Engineer: The target is a bacterial gene transfer agent family protein: MRDARIELDWADGTYSFRLAWSQLAELQEKCDAGPYVVLDRLRTHQWRVEDISSVIRIGLIGGGLEPAKALILTRRYVEDRPPLESVAYAVGILTAGLMGAPDEPLGEGEAPSPSETASTISPTENSGLAPSTEPEPQ

The starting minibinder is: SSKLKEFVEFLQELIEIYEKQLEKMSEEEQKEAAKKYRKQFKQVADFFLEEAKDGGDDEELVRRIRVKRRKEEVDGRLRISYEIVFEDEDDDD

A model of the two together, with the target as the first chain:
Amino acid sequence: MRDARIELDWADGTYSFRLAWSQLAELQEKCDAGPYVVLDRLRTHQWRVEDISSVIRIGLIGGGLEPAKALILTRRYVEDRPPLESVAYAVGILTAGLMGAPDEPLGEGEAPSPSETASTISPTENSGLAPSTEPEPQ
Amino acid sequence: SSKLKEFVEFLQELIEIYEKQLEKMSEEEQKEAAKKYRKQFKQVADFFLEEAKDGGDDEELVRRIRVKRRKEEVDGRLRISYEIVFEDEDDDD
């Protein structure tokens, strides 16, 4: 099975997120919408706050974090902060769950390799989707 | 009291997660998981106790809330569930 895991520098450290099939089903239930609809809402600024927190919380648990710690971290770093700080992380986590994590930092066997013909200066994502570089929200 | 409501909501969410996990476990796995769940319920309680230190009344109310494990036999199978209860200092563990 293709690994839907992504590792990101987030909150107070580095955390693993994974939205495999069972996590996507749980997300669908929590958001009352299919996962692609949730991703579209996040990308088009039509999100509900629960779309953001549910992607991050369920992703943390799917990545192996103890559920209590996932709830606490989500409270501290998502729900107690401006929602726009978390939207890009939620987009990255859910994108990895739906399409697979970017290839470059994780090796070759899990996702398509980057193309040499599409190569530019460096691979787009090396250590995670959301370093401190935020999208510019409007 | 809004801190208390948030604590109960955290516990409810945690219980939902654990009960779904337990449905997928063998009886031996459930026994081991129960040790982890007890520790995690305590972790959430400690988090809210720390947030309630300045509140006085909220701290005492958080301390009275417990999560009780229930064991039932349903169709010849053991079923574990969790219940949030409010207890005074004289509980009879």

Analyst: Every structure and outcome here is a computed prediction, with no experiment to confirm it.

Engineer: Does E13D with F47R make the binder less effective at binding the target?

Analyst: Yes, far less effective by prediction. In the starting binder, E13 on helix 1 forms salt bridges with target K30 and R57 and rests against L71, while F47 on helix 2 lies against target I72, R75 and R76. The variant cannot be placed reliably. Aspartate may be too short, and arginine may be repelled by the target's arginines, but the two effects cannot be separated.

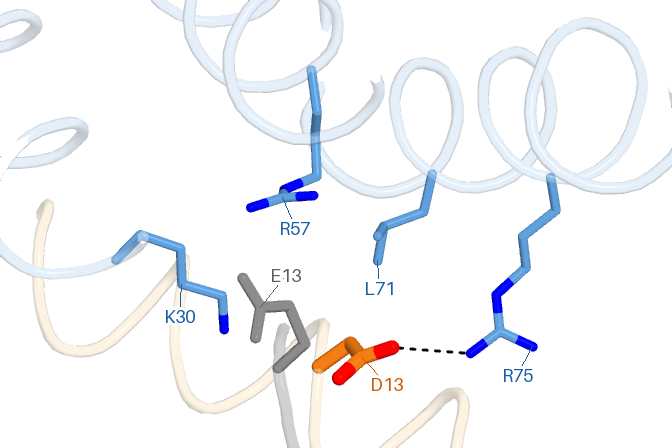
E13D is shown with target K30, R57, L71 and R75, with the old side chain gray, the new one orange and target residues blue. Each close-up shows one of several predicted models, with close polar atoms joined by dashes; a bond that most other predictions lack is treated as absent in the text.

Engineer: What is your verdict on F10M: a help, a hindrance, or neither?

Analyst: A predicted help, and this variant becomes the current lead. Methionine meets target L71, I72 and R75, as phenylalanine does. Elsewhere, binder E13 now nestles against target R57, and binder F48 against target R75. The slimmer, flexible side chain may let both helices settle more closely.

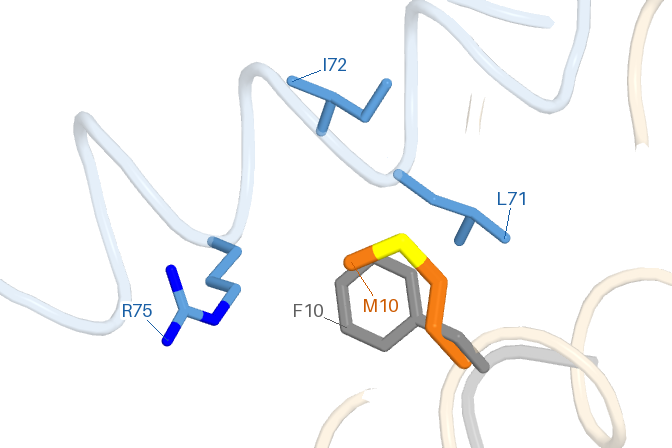
F10M is shown beside target L71, I72 and R75.

Engineer: How should M10F with E16P rank against the current lead?

Analyst: Far below it in predicted binding. The restored phenylalanine still meets target L71, I72 and R75, but P16 loses the salt bridge to target K30, and binder Q40 loses its hydrogen bond to the backbone of target A68. Undoing F10M probably costs something, and proline may add to that by distorting helix 1.

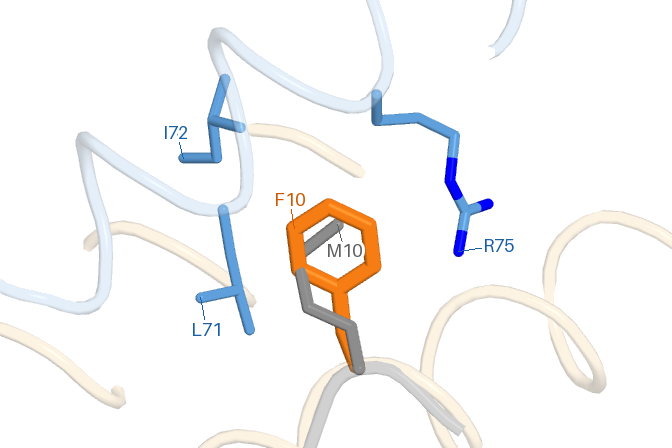
M10F is shown with target L71, I72 and R75.

Engineer: Do K3E and F47R together make the binder less effective?

Analyst: Yes, the computed loss is large. In the current lead, K3 sits near the like charge of target R75, and F47 covers target I72, R75 and R76. The variant has no dependable placement. Glutamate at position 3 should ease the repulsion, so suspicion falls on F47R, which also appears in the first variant, though neither isolates it.

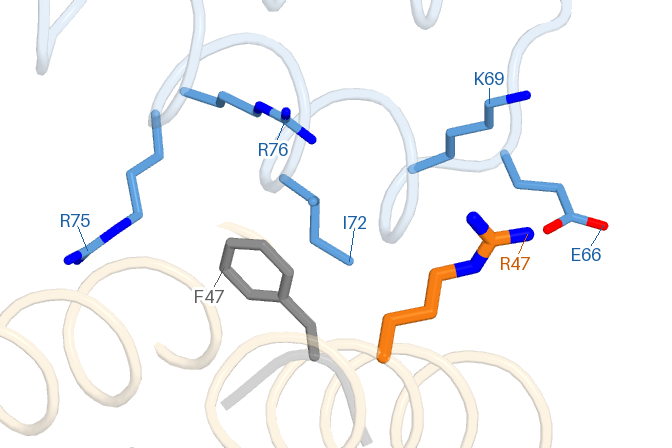
F47R is shown with target E66, K69, I72, R75 and R76.

Engineer: Is M10I a help, a hindrance, or neither?

Analyst: Neither, really, in the prediction, so M10 stays. Isoleucine keeps target L71 and R75 but misses I72, and binder E13 loses target R57. Meanwhile, binder E6 gains a salt bridge with target R76 but nears the negative D80, and binder K3 shifts from target R75 toward R76. These gains and losses may roughly cancel.

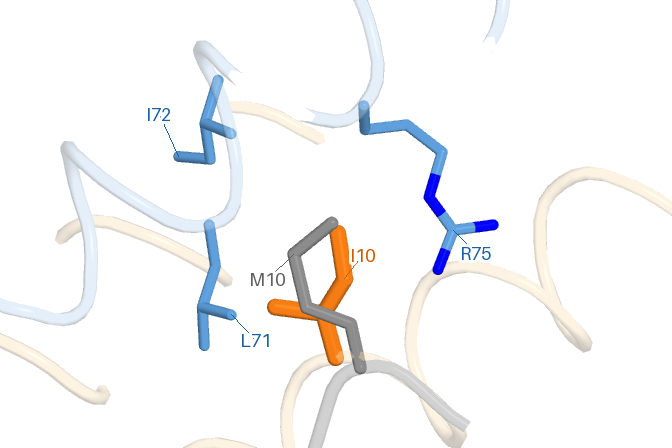
M10I is shown beside target L71, I72 and R75.

Engineer: Where does E13L rank against the current lead?

Analyst: Below it in modelled binding. Leucine preserves the glutamate's packing against target R57 and L71 but cannot form its salt bridge with R57. That suggests the negative charge matters here, beyond simply filling the space.

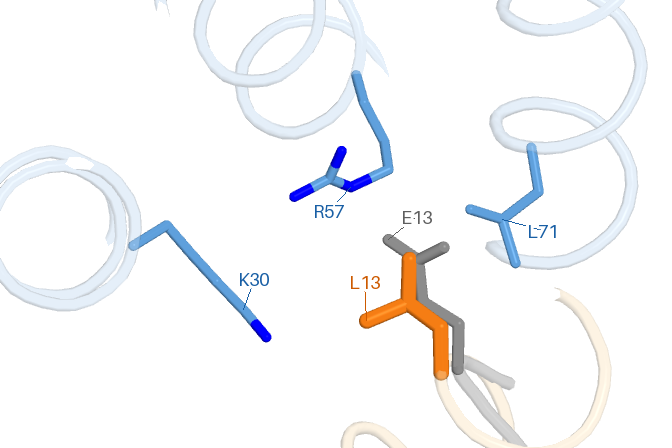
E13L is shown with target K30, R57 and L71.

Engineer: Does E16H make the binder less effective?

Analyst: No, it is predicted to be about equally effective, and E16 stays. The glutamate's salt bridge with target K30 disappears, and histidine finds no lasting partner. That bridge therefore seems dispensable, perhaps because exposed charges are nearly as well satisfied by water.

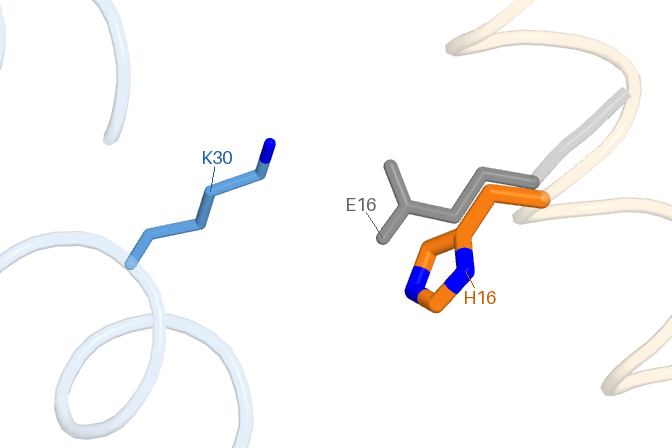
E16H is shown with target K30.

Engineer: What is your verdict on Q40V?

Analyst: A large hindrance to predicted binding. Binder Q40, on helix 2, lies against target E66 and A68 and hydrogen-bonds to the A68 backbone. With valine, no convincing complex emerges. Its side chain is shorter, cannot form that bond and is less suited to a helix, any of which could contribute.

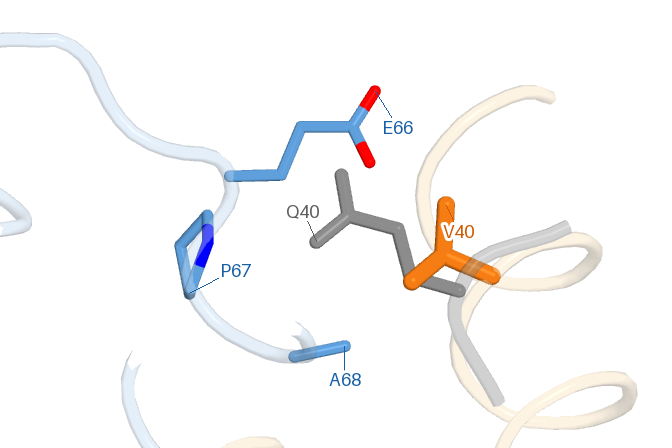
Q40V is shown near target E66, P67 and A68, with the variant laid onto the earlier design's pose.

Engineer: How should E6Y with E16Y rank against the current lead?

Analyst: Below it, by prediction. Binder Y6 leans on target R75 where E6 forms a salt bridge. Binder Y16 trades the bridge to target K30 for packing there and a hydrogen bond to target E29. Binder E13 gains a bridge to K30, while binder K3 and F48 part from R75. The new contacts apparently fail to repay the losses, though either mutation could be responsible.

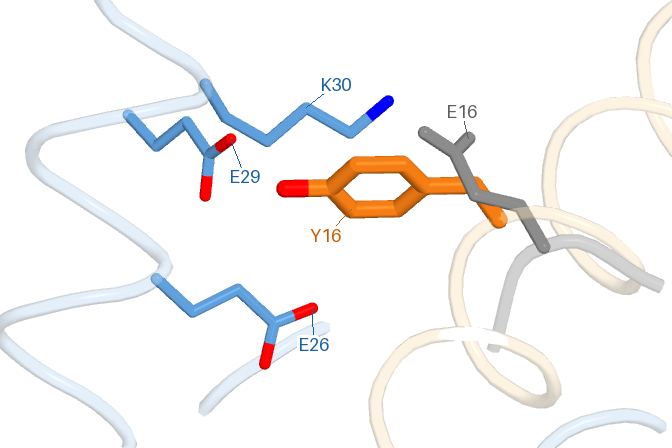
E16Y is shown with target E26, E29 and K30.

Engineer: Does E13G with E51A leave the binder less effective?

Analyst: Yes, far less effective as modelled, and its position on the target becomes uncertain. The mutations remove the side chains that pair binder E13 with target R57 and binder E51 with target R75, along with E13's packing against target L71. Glycine may also loosen helix 1. How much E51A adds is unclear.

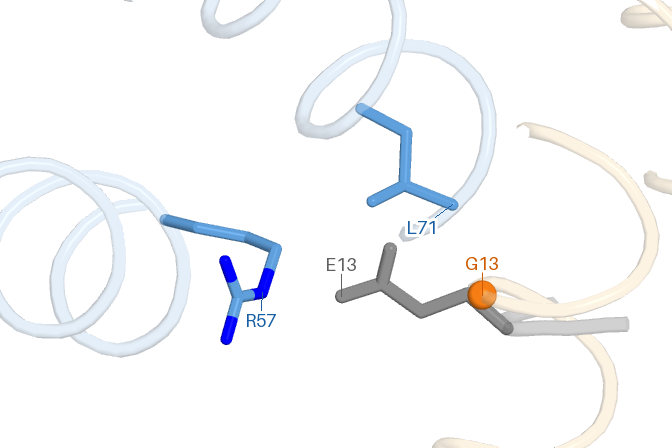
E13G is shown beside target R57 and L71.

Engineer: Is Q43M with F47Y a help, a hindrance, or neither?

Analyst: A help in the prediction, and both mutations join the current lead. Binder Q43 touches target I72, while M43 reaches K69 as well. Binder Y47 keeps the ring against target I72 and R75, gives up R76 and adds a hydrogen bond to R75. More nonpolar contact and a ring with a polar tip both plausibly suit this surface, but the credit belongs to the pair.

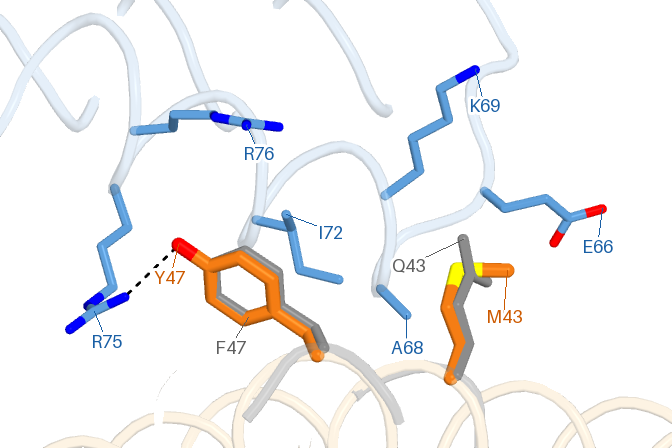
F47Y and Q43M are shown with target residues including K69, I72, R75 and R76.

Engineer: Where does E6L with K36F rank against the current lead?

Analyst: Below it in expected binding. Binder L6 only grazes target R75, without the salt bridge. Binder F36 reaches target E66, whereas K36 has no consistent partner, and binder K3 is no longer near R75. A ring against a glutamate may be poor compensation for the lost charge pair.

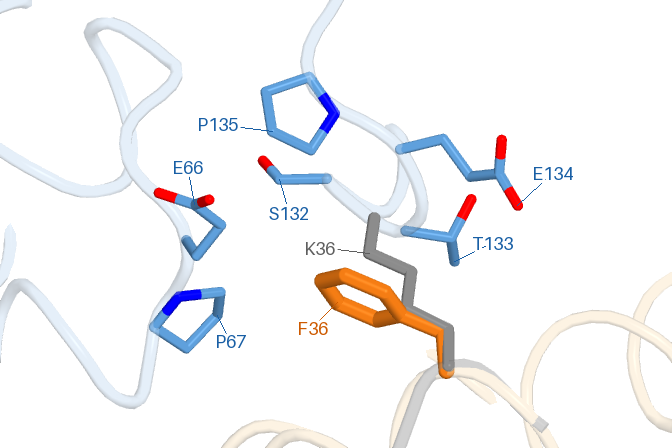
K36F is shown with target residues including E66 and P67, with the old binder laid onto the new pose.

Engineer: Do L14F and Y47I make the binder less effective?

Analyst: Yes, the predicted drop is large. Binder L14 normally fits against target P67, A68 and L71, and Y47 against target I72 and R75. The variant docks differently, with F14 meeting target R43, H45, V87, A88 and V91, and I47 meeting target I6, L8 and G92. Extra bulk at 14, loss of the ring at 47, or both may spoil the original fit.

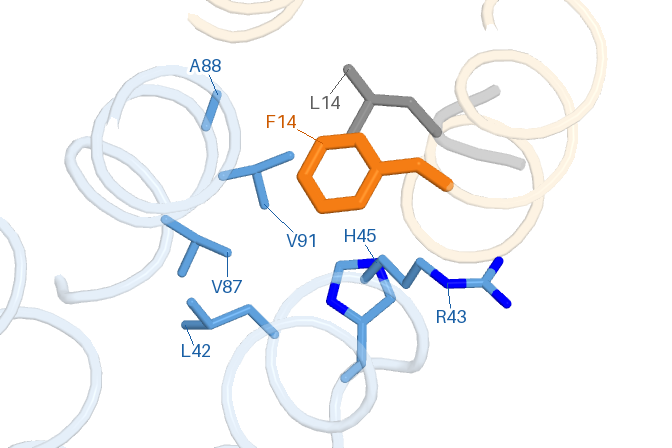
L14F is shown with target L42, R43, H45, V87, A88 and V91, with the old binder laid onto the new pose.

Engineer: What is your verdict on E6G with Q40M?

Analyst: A large predicted hindrance, with no trustworthy binding arrangement. Glycine cannot form E6's salt bridge with target R75. Methionine has roughly glutamine's reach but cannot donate its hydrogen bond to the target A68 backbone. Together with Q40V, this hints that the amide matters, although E6G could account for some of the loss.

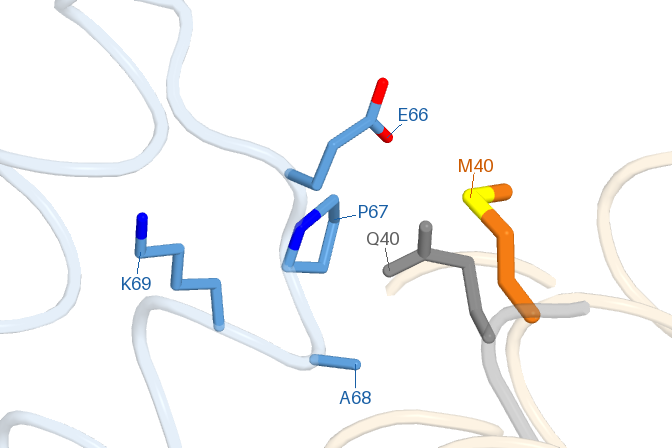
Q40M is shown near target E66, P67, A68 and K69, with the variant laid onto the earlier design's pose.

Engineer: How should V44A with E51P rank against the current lead?

Analyst: Below it, as computed. Binder V44 sits against target A68, whereas alanine only brushes target I72. P51 loses the salt bridge with target R75 and may disturb helix 2. Binder Y47 and E50 pick up contacts with target R76, and binder K3 leaves R75, but these shifts seem insufficient to compensate.

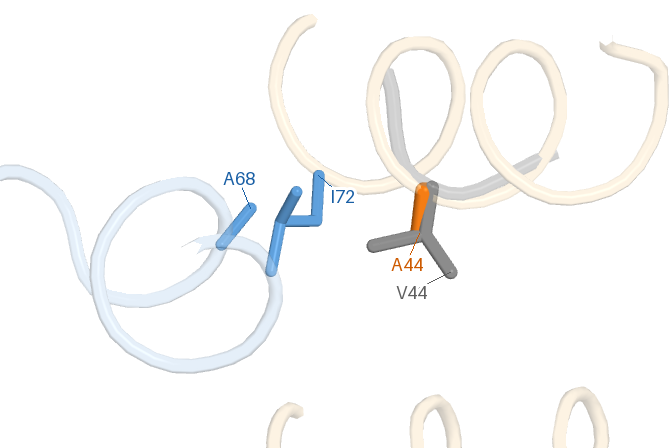
V44A is shown beside target A68 and I72.

Engineer: Does K20R make the binder less effective?

Analyst: No, predicted binding is about the same, and K20 stays. Lysine hardly reaches target E29, and arginine only skims target E26 and E29. Exchanging one positive side chain for another at the rim probably changes little.

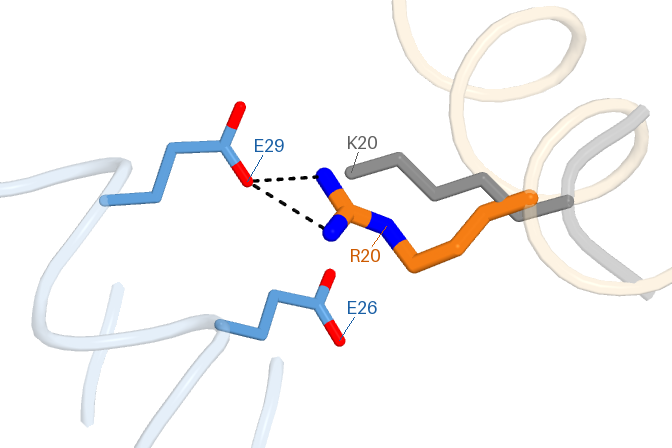
K20R is shown with target E26 and E29.

Engineer: Is E6F with F48L a help, a hindrance, or neither?

Analyst: A hindrance, by prediction. Binder F6 rests on target R75 in place of the salt bridge, and L48 no longer holds F48's contact with that arginine. R75 also loses its hydrogen bond to binder Y47 and its salt bridge to binder E51. The network around it seems to unravel, which the departure of binder K3's like charge does not offset.

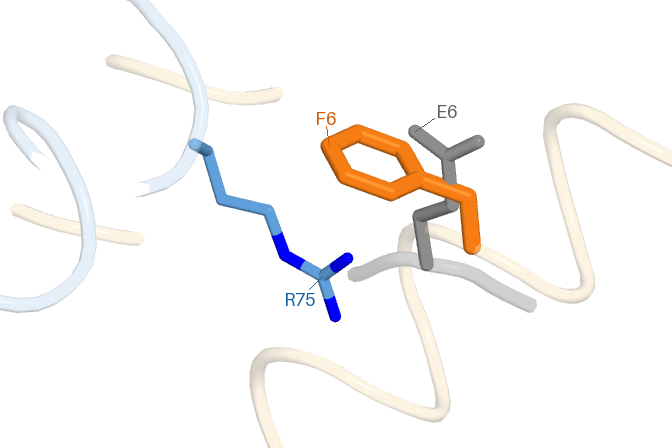
E6F is shown beside target R75.

Engineer: Where does M10Y with E13Q rank against the current lead?

Analyst: Far below it in modelled binding. Binder Y10 keeps target L71 and R75 and hydrogen-bonds to E79, but loses I72. Binder Q13 keeps target L71 but loses R57, and binder Y47's hydrogen bond to target R75 disappears. Both mutations may hurt, since earlier single changes disfavor phenylalanine at 10 and uncharged leucine at 13.

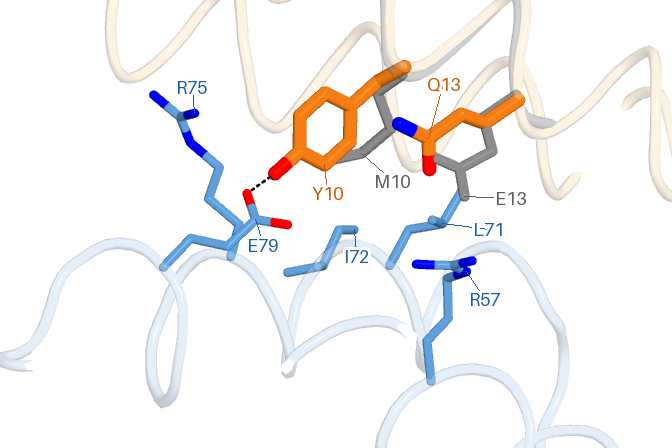
M10Y and E13Q are shown with target R57, L71, I72, R75 and E79.

Engineer: Does K3L with Y18L make the binder less effective?

Analyst: No, it is predicted to be more effective, and it becomes the current lead. Binder L3 makes only glancing contact with target R75 but removes the positive charge beside it. Binder L18 lies against target P67, as tyrosine does, and binder I17 now reaches target I61. Less repulsion, a closer fit, or both could explain the gain.

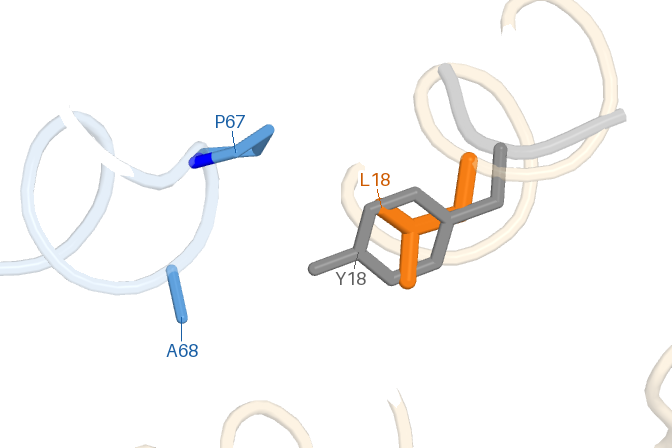
Y18L is shown beside target P67 and A68.

Engineer: Which design is best overall?

Analyst: That variant, carrying K3L, F10M, Y18L, Q43M and F47Y. Its predicted binding is far better than the starting design's, and its interface is modelled with confidence.

Its sequence is: SSLLKEFVEMLQELIEILEKQLEKMSEEEQKEAAKKYRKQFKMVADYFLEEAKDGGDDEELVRRIRVKRRKEEVDGRLRISYEIVFEDEDDDD

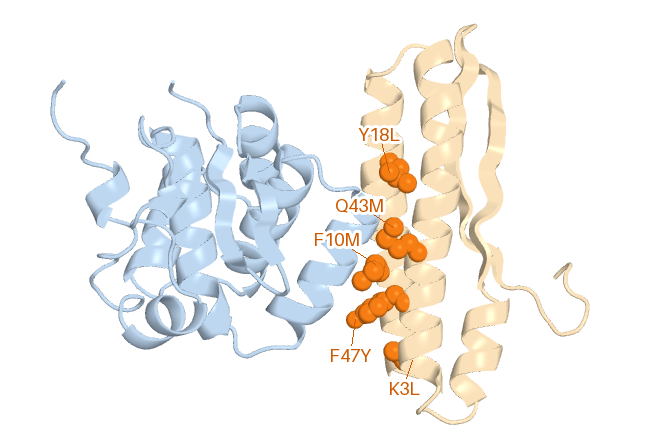
The final complex is shown with the target pale blue, the binder pale orange and the side chains that differ from the start as orange spheres.

Engineer: What does this target want from a binder?

Analyst: The predictions favor two helices covering the nonpolar patch of target P67, A68, L71 and I72. The binder does this with M10, L14, I17 and L18 on helix 1, and M43 and V44 on helix 2. At position 10, methionine fares better than phenylalanine, and isoleucine about matches methionine.

Around that patch, they favor glutamate at binder 13 for target R57 and glutamine at binder 40 for the target A68 backbone. Target R75 is best surrounded by the binder's acidic E6 and E51 and aromatic Y47 and F48, although that evidence comes from paired mutations. Binder positions 16 and 20 look more tolerant.

The predictions argue against positive charges near target R75, trading the glutamates that face the target's arginines for neutral side chains, losing the amide at 40, and putting proline or glycine in the contacting helices.